The target was peptidyl-tRNA hydrolase from an unclassified Candidatus Bathyarchaeota archaeon.

Target sequence: MCIVLRMDLGMSTGKLIAQAAHAAVGASDLGKKENHKAWRNWRDKGAKKVSLEAESLKELKELQSKAVDLDIVNIIIQDAGHTEVPTGTITALGLGPDKSDLLDKVTGSLPLI

Starting antibody Fv, VH and VL, each numbered sequentially along its chain: VH: EVQLQQSGAELVKPGASVKLSCTASGFSVADDATHWVKQRPEQGLEWIGRIDLKDDTLKYDPKFQGKATITADTSSNSAYLQLSSLTSEDTAVYYCSRDWGAINMAYWGQGTLVTVSA VL: DIQMTQSPSSLSASLGGKVTITCKASQDVTFLLAWYQHKPGKGPRLLIHYVDDLNPGIPSRFSGSGSGRDYSFSISNLEPEDIATYYCLQHLKGYTFGGGTKLEIK

Predicted structure:
């Protein structure tokens, strides 16, 4: 599972962690429903999560598009209207769970957090 | 300048097959996905499928599984749509289109009319 | 399978006016929603992608909005060249066009 966070929004560490948690829960729930075999394998192997940086909304849109083209489970996280960013702001992208070599085709060039 | 040039109109008999072409200029067919789209007379647009040589993917709408075959050839810089076992339901204009990075179906060909008539 | 319900199916408006077209998806399409213009005898033309991003060369009188399942498209300051059929497209799961909206100008 890869979690891509928007680093351009000026979010605090606590906000970044909360957005990452939303992405992890959402991607796991969606993967369980839509890609159950990959999800079960990921759960059985320790549910590894990798956090990555995106510099802009544009970069995050490009990653989402690439994930769609590769049939990778993906979820967009929007802020629920708390104080650090406007309501509806796209803050994170959850990818997978899926095979590491497939996820690397989308995120392999991104910096780790 | 990015252009997609489609092959000419086809008049074919029921049960036959036809192969339509879409030739790219100003870019390589290998750079982004190529899509095929159908429009029956006085009807809306229907997506048929796409081919992407970058990530080696080929996808079809379930309605066109077994009807349509999409290929691409970098040497001719072209994508192709083959339609098999033609019926009157296949009478339509067929469009090719291509992505531009993350932008889906950003450029379109002029369309090819296929008429299936006894 | 994601179904797209586009409304209205046809529309008539005056030059210089404003029109709004809507598309409703059968499930959340996560902003993967585009708008196309189609004129007889020509290929479709991309106007807007990712809900509200204007394609290069498209006038700012075209606009889009929406999220989740519900998306809108508007044309302000209607011109004669805007006579066309308009389609939404979702591309989250497969590719589904809306049924189209035929725009006429009086």
């Amino acid at each position: 599972m890869c979690i891509v966070l928007r680093m351009d929004l000026g979010m605090s560490t606590g906000k970044l962690i909360a957005q990452a948690a939303h992405a992890a829960v959402g991607a796991s729930d969606l993967g369980k429903k839509e890609n159950h075999k990959a999800w079960r394998n990921w759960r059985d192997k320790g549910a590894k999560k990798v956090s990555l940086e995106a510099e802009s909304l544009k970069e995050l849109k490009e990653l989402q598009s690439k994930a769609v083209d590769l049939d990778i489970v993906n979820i967009i996280i929007q802020d629920a209207g708390h104080t650090e960013v406007p309501t509806g702001t796209i803050t994170a992208l959850g990818l997978g769970p899926d095979k590491s070599d497939l996820l690397d085709k989308v995120t392999g060039s991104l910096p780790l957090i | 300048e990015v252009q997609l040039q489609q092959s000419g109109a086809e008049l074919v008999k029921p049960g036959a097959s036809v192969k339509l072409s879409c030739t790219a200029s100003g870019f390589s067919v290998a750079d982004d996905a190529t899509h095929w789209v159908k429009q029956r007379p006085e009807q809306g647009l229907e997506w048929i499928g796409r081919i992407d040589l970058k990530d080696d993917t080929l996808k079809y709408d379930p309605k066109f599984q077994g009807k349509a075959t999409i290929t691409a050839d970098t040497s001719s810089n072209s994508a192709y749509l083959q339609l098999s076992s033609l019926t009157s339901e296949d009478t339509a204009v067929y469009y090719c289109s291509r992505d531009w990075g993350a932008i889906n179906m950003a450029y379109w060909g002029q369309g090819t009319l296929v008429t299936v008539s006894a | 399978d994601i179904q797209m319900t586009q409304s209205p199916s046809s529309l008539s408006a005056s030059l210089g006016g404003k029109v709004t077209i809507t598309c409703k998806a059968s499930q959340d399409v996560t902003f993967l929603l585009a708008w196309y213009q189609h004129k007889p005898g020509k290929g479709p033309r991309l106007l807007i992608h990712y809900v509200d991003d204007l394609n290069p060369g498209i006038p700012s009188r075209f606009s889009g909005s929406g999220s989740g399942r519900d998306y809108s498209f508007s044309i302000s300051n209607l011109e004669p060249e805007d006579i066309a059929t308009y389609y939404c497209l979702q591309h989250l799961k497969g590719y589904t066009f809306g049924g189209g909206t035929k725009l006429e100008i009086k």

Nothing was tested at the bench: the structures and the effects described here are all outputs of a structure prediction model.

The first variant carried VL L32I, in CDR-L1, and was predicted to bind more weakly than the starting design, which therefore remained the running best. VL Leu32 had rested against target Gln64; Ile32 kept that contact and added one with target Val68. The extra contact did not help, perhaps because the branched side chain fits less well here. VH Asp52 also moved away from target Asp69, which does not explain a loss, since the two carry the same charge.

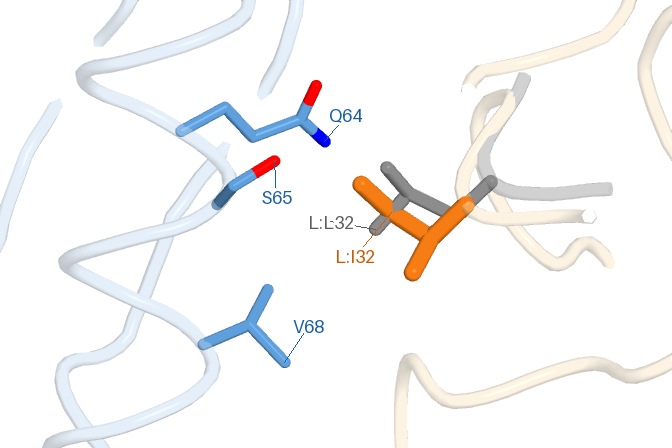
Close-up of VL L32I with target residues Gln64, Ser65 and Val68; the old side chain is gray, the new one orange and the target's residues blue. Dashes in these pictures mark polar contacts in a single prediction; a bond that most other predictions lack is treated as absent in the text.

The next variant, VL H91N in CDR-L3, left the modelled interface essentially unchanged, and the running best stood. VL His91 had made only marginal contact with target Val68, and Asn91 did the same. With so little contact on either side of the change, a small effect is unsurprising.

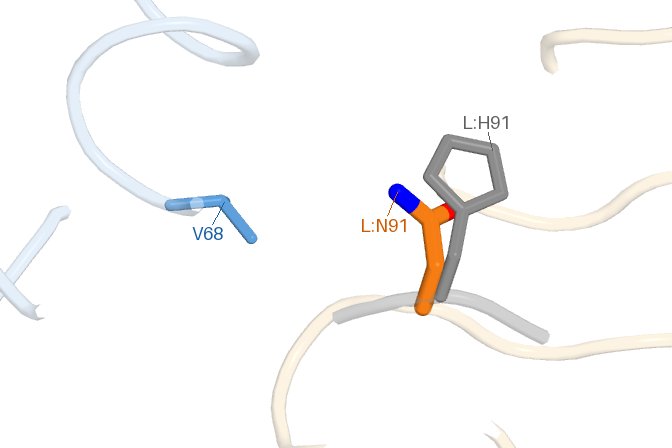
Close-up of VL H91N beside target Val68.

VL T30I, in CDR-L1, was then tried on the same design. Its predicted binding was about equal, so it was not carried forward. VL Thr30 had hydrogen-bonded to target Gln64 through both its backbone and its side chain. Ile30 retained the backbone bond, lost the side-chain bond and gained contact with target Ile76. The likely reading is an even trade of one polar contact for one greasy one.

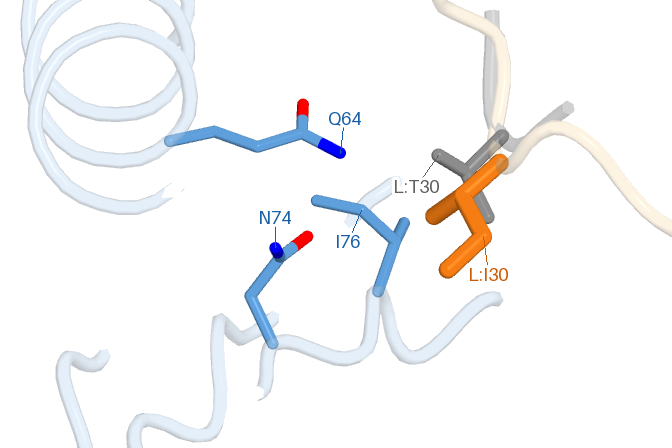
Close-up of VL T30I with target residues Gln64, Asn74 and Ile76.

In the heavy chain, the mutation VH D55I in CDR-H2 was predicted to bind more tightly, and this variant became the running best. VH Asp55 had lain against target Leu70 but also close to target Asp69, an acid facing an acid. Ile55 rested against Asp69 without a charge of its own. Relief of that repulsion probably accounts for the gain.

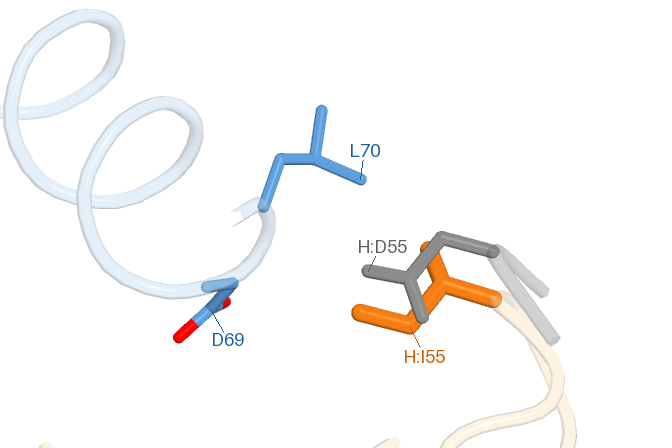
Close-up of VH D55I with target residues Asp69 and Leu70.

VL D53W, in CDR-L2, was added to the new running best, and the modelled interface deteriorated severely; the mutation was dropped. VL Asp53 had formed a salt bridge with target Lys61. With Trp53 the model no longer settled on a trustworthy arrangement of the two proteins, so no replacement contacts can be described. Tryptophan is bulky and cannot pair with lysine's charge as aspartate does, which may explain the failure.

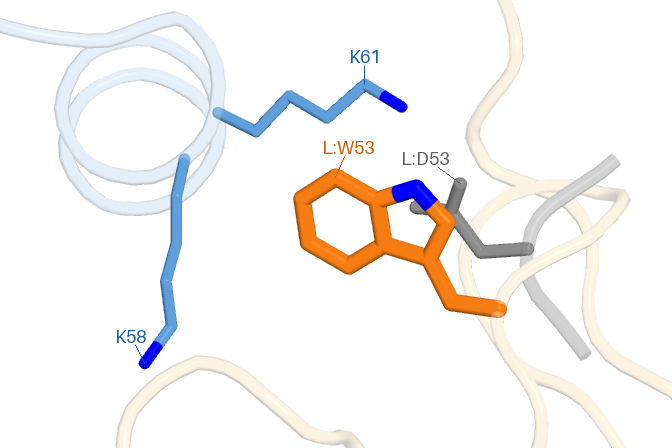
Close-up of VL D53W with target residues Lys58 and Lys61.

VL L32I was then repeated, now alongside VH Ile55. Once more the variant was predicted to bind more weakly, and the running best was retained. Ile32 again touched both target Gln64 and target Val68, where Leu32 had touched Gln64 alone. This time VL Asp52 gained a salt bridge with target Lys61, and VH Asp52 again left the vicinity of target Asp69. Neither shift accounts for a loss, so the contacts leave the result unexplained beyond a possible difference in shape.

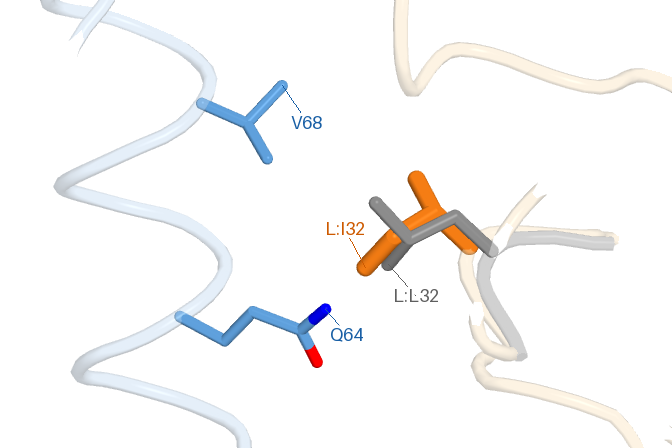
Close-up of VL L32I, on the design carrying VH Ile55, with target residues Gln64 and Val68.

With VH N104K, in CDR-H3, the modelled interface improved, and the variant became the running best. VH Asn104 had made no steady contact with the target. Lys104 formed a salt bridge with target Asp69 and a hydrogen bond with target Ser65. In exchange, VH Arg50 gave up its own salt bridge with Asp69, and VH Ala102 left target Glu62. A positive charge suits this acidic stretch, which is the probable source of the benefit.

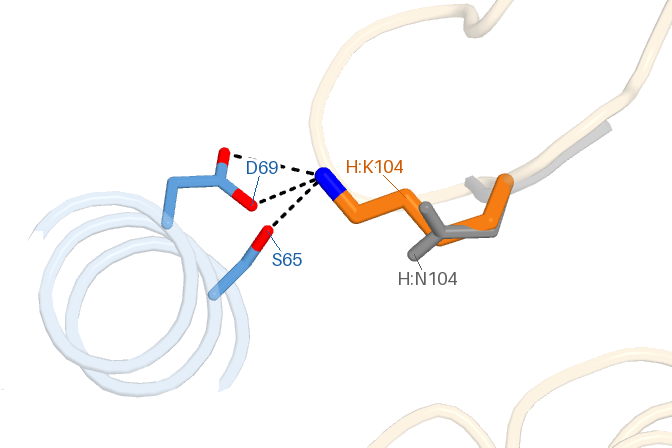
Close-up of VH N104K with target residues Ser65 and Asp69.

VL T30Y returned to CDR-L1 and was predicted to bind about as well as the running best, which was kept. The backbone hydrogen bond to target Gln64 survived the mutation, while the side-chain bond from VL Thr30 disappeared. Tyr30 instead lay against target Ile75 and Ile76. As with isoleucine at this position, the new hydrophobic contact seems only to have paid for the lost polar one.

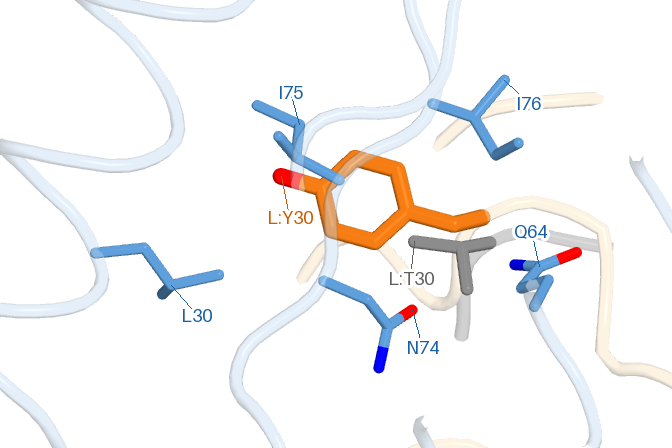
Close-up of VL T30Y with target residues Leu30, Gln64, Asn74, Ile75 and Ile76.

Little changed when VL L92Y was introduced in CDR-L3: predicted binding held level, and the running best stayed in place. VL Leu92 had only grazed target Val68 and Asn74. The side chain of Tyr92 made a hydrogen bond to the backbone of Asn74, yet this brought no predicted advantage, possibly because a single polar contact at this spot adds little.

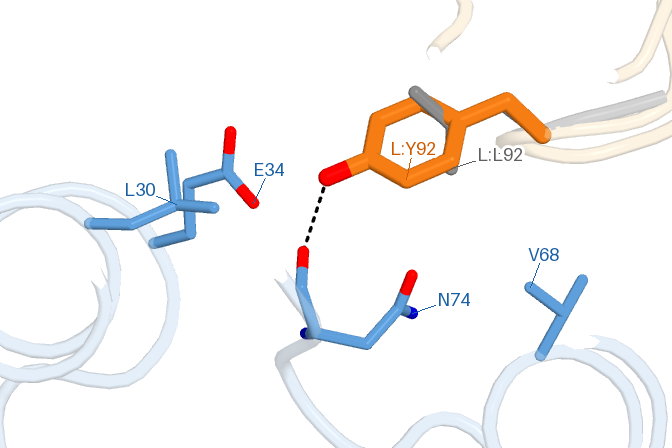
Close-up of VL L92Y with target residues Leu30, Glu34, Val68 and Asn74.

VL Y50M, in CDR-L2, caused a large predicted loss of binding and was rejected. VL Tyr50 had rested against target Lys61 and hydrogen-bonded to target Gln64; Met50 kept only the Lys61 contact. Elsewhere, VH Lys104 lost its bond to target Ser65 and VL Thr30 its backbone bond to Gln64, while VH Ala102, VL Thr30 and VL Phe31 picked up contacts with target Glu62, Ile76 and Lys61 respectively. Methionine cannot supply tyrosine's polar hydroxyl, a plausible origin of the damage.

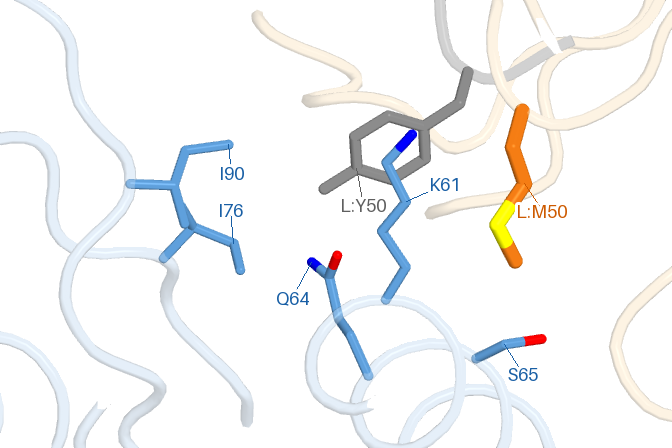
Close-up of VL Y50M with target residues Lys61, Gln64, Ser65, Ile76 and Ile90.

A polar replacement at the same position, VL Y50Q, fared no better: the modelled interface again deteriorated greatly, leaving the running best as it was. Gln50 remained against target Lys61 and formed a backbone hydrogen bond to it, but the link to target Gln64 was gone. VL Thr30 also lost its backbone bond to Gln64, VL Phe31 left target Gln78, and VH Asp99 came near target Asp69, acid beside acid. Polarity alone evidently did not stand in for tyrosine, which combines an aromatic ring with a hydroxyl.

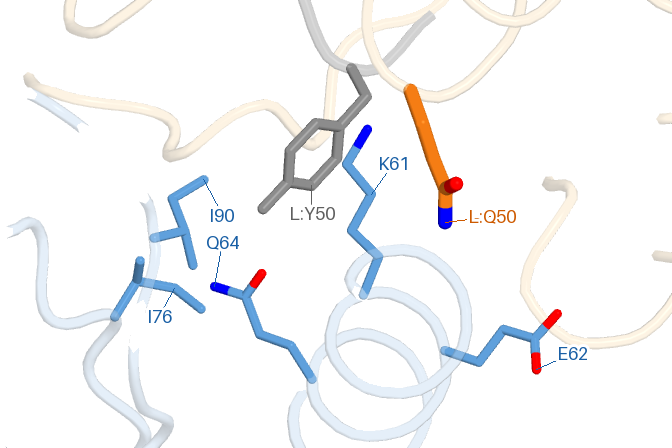
Close-up of VL Y50Q with target residues Lys61, Glu62, Gln64, Ile76 and Ile90.

VH R50N, in CDR-H2, was predicted to be neutral, and the running best was not replaced. In that design the side chain of VH Arg50 hydrogen-bonded to the backbone of target Asp69. Asn50 made no steady contact, but the side chain of VH Lys59 took up a bond to the same backbone. That substitution may be why the loss of arginine cost so little.

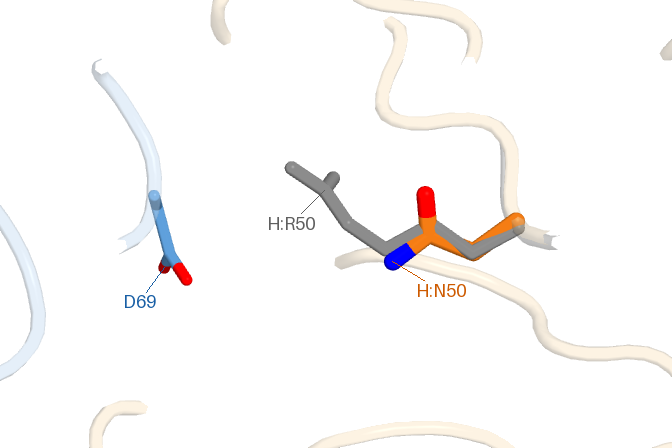
Close-up of VH R50N beside target Asp69.

VL L92E, in CDR-L3, was predicted to bind far more weakly and was discarded. Glu92 still only brushed target Val68 and no longer reached Asn74. Around it, VL Phe31 lost target Ile76 and VH Asp99 approached target Asp69, although VL Tyr95 gained a hydrogen bond to Asp69 and VH Ala102 a contact with target Glu62. A new negative charge probably sits badly against a surface rich in acids.

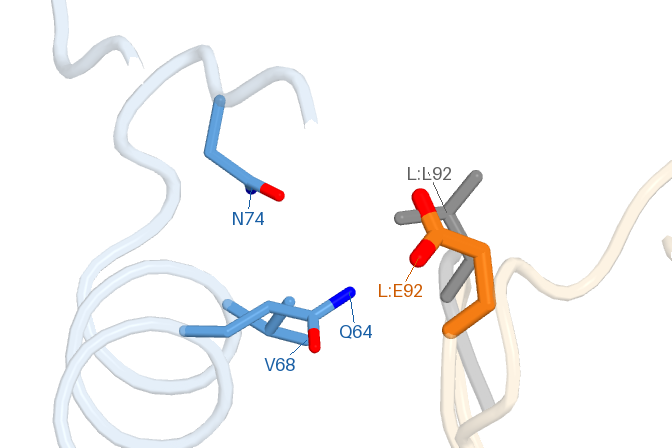
Close-up of VL L92E with target residues Gln64, Val68 and Asn74.

Reversing a charge in CDR-H2 with VH K59D also weakened predicted binding, though less drastically, and the running best was unchanged. VH Lys59 had formed a salt bridge with target Asp71, whereas Asp59 had no steady partner. VH Arg50 regained its salt bridge with target Asp69, but this did not make up the deficit. An acid cannot pair with Asp71, the simplest explanation for the loss.

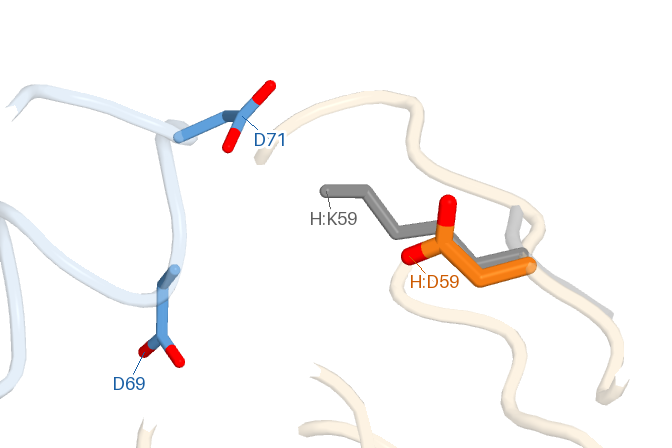
Close-up of VH K59D with target residues Asp69 and Asp71.

VL Y95F, in CDR-L3, had no appreciable predicted effect and was not adopted. VL Tyr95 had approached target Asp69 only loosely, and Phe95 made no steady contact at all. The hydroxyl removed by this mutation was apparently doing little work.

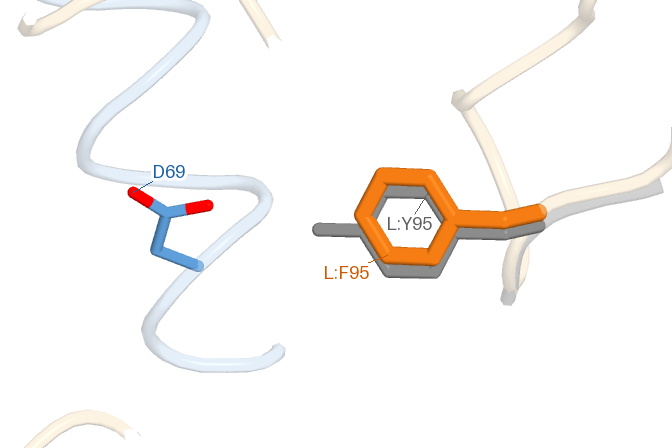
Close-up of VL Y95F beside target Asp69.

VL T30M, in CDR-L1, was predicted to bind more tightly and became the running best. Met30 preserved the backbone hydrogen bond to target Gln64, gave up the side-chain bond of VL Thr30 and settled against target Ile75 and Ile76. Its long, hydrophobic side chain suits those isoleucines. Tyr30 had touched the same residues without a gain, however, so the listed contacts do not show why methionine did better.

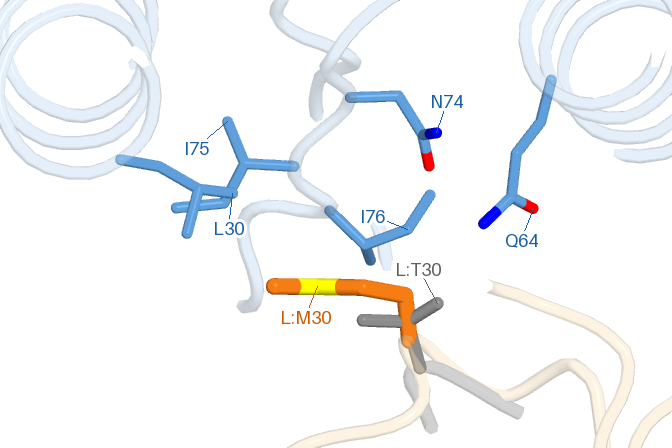
Close-up of VL T30M with target residues Leu30, Gln64, Asn74, Ile75 and Ile76.

When VL L32D was placed beside Met30, the modelled interface collapsed, and the mutation was not kept. VL Leu32 had rested against target Gln64; with Asp32 the model gave no dependable placement of the antibody on the target. Swapping a hydrophobic side chain for a charged one probably disrupts this part of the interface.

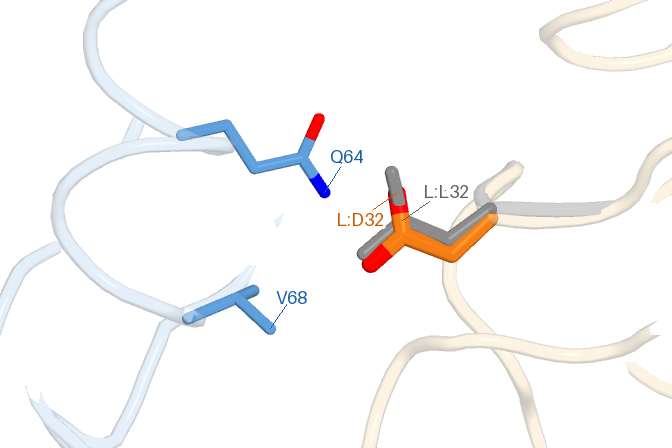
Close-up of VL L32D with target residues Gln64 and Val68, the variant being laid onto the earlier design's pose.

VL L92R, in CDR-L3, was predicted to bind about as well as the running best and did not displace it. In place of VL Leu92's slight contacts with target Val68 and Asn74, Arg92 formed a salt bridge with target Glu34. VL Lys93 already paired with Glu34 in the running best, so a second positive charge may have been largely redundant.

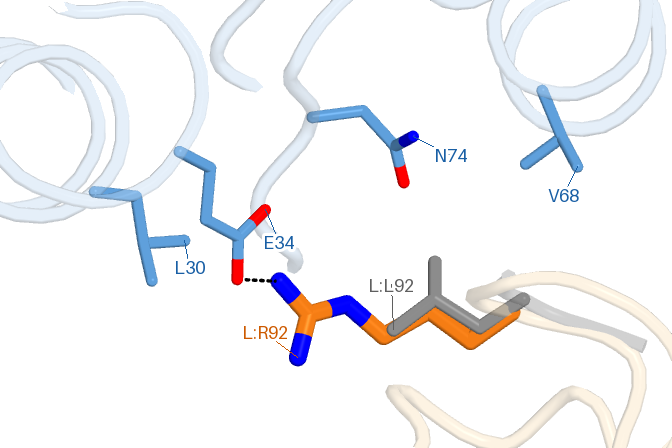
Close-up of VL L92R with target residues Leu30, Glu34, Val68 and Asn74.

The best design overall was therefore the one carrying VH D55I, VH N104K and VL T30M. It was predicted to bind far more tightly than the starting antibody, through an interface modelled with confidence.

Final design, VH and VL: VH: EVQLQQSGAELVKPGASVKLSCTASGFSVADDATHWVKQRPEQGLEWIGRIDLKIDTLKYDPKFQGKATITADTSSNSAYLQLSSLTSEDTAVYYCSRDWGAIKMAYWGQGTLVTVSA VL: DIQMTQSPSSLSASLGGKVTITCKASQDVMFLLAWYQHKPGKGPRLLIHYVDDLNPGIPSRFSGSGSGRDYSFSISNLEPEDIATYYCLQHLKGYTFGGGTKLEIK

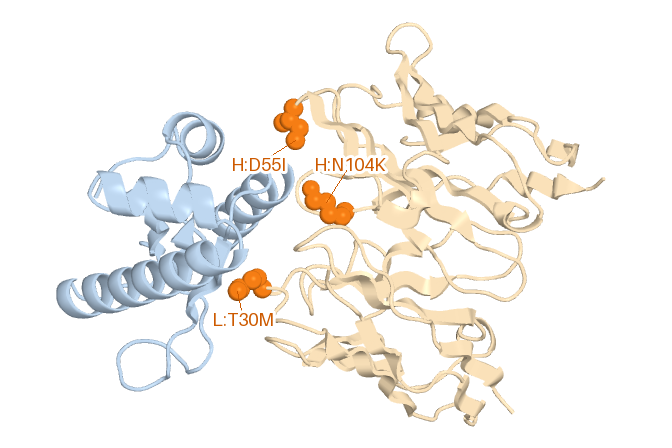
The whole final complex, with the target pale blue, the binder pale orange and the side chains that differ from the start shown as orange spheres.

Taken together, the predictions favor a binder that answers the acidic stretch around target Asp69 and Asp71 with positive or neutral side chains. Lysine served well at VH 104 and VH 59, and isoleucine was preferred to aspartate at VH 55. Arginine at VH 50 appeared dispensable, at least while VH Lys59 could reach the same backbone.

In the light chain, VL 50 called for tyrosine, which touches target Lys61 and hydrogen-bonds to Gln64; neither methionine nor glutamine replaced it, although other contacts shifted in both variants. VL 32 favored leucine over isoleucine, and far more strongly over aspartate. At VL 30, methionine against target Ile75 and Ile76 was the only improvement, with threonine, isoleucine and tyrosine roughly equivalent. Aspartate at VL 53, paired with Lys61, is best kept, though only tryptophan was tried in its place.

The rest of CDR-L3 was more forgiving. VL 91 and VL 95 each accepted the one conservative change tested, and VL 92 accepted tyrosine or arginine but not glutamate. The main things to avoid, on these predictions, are new acids facing the target's acidic surface, a charge in place of VL Leu32, and the loss of VL Tyr50.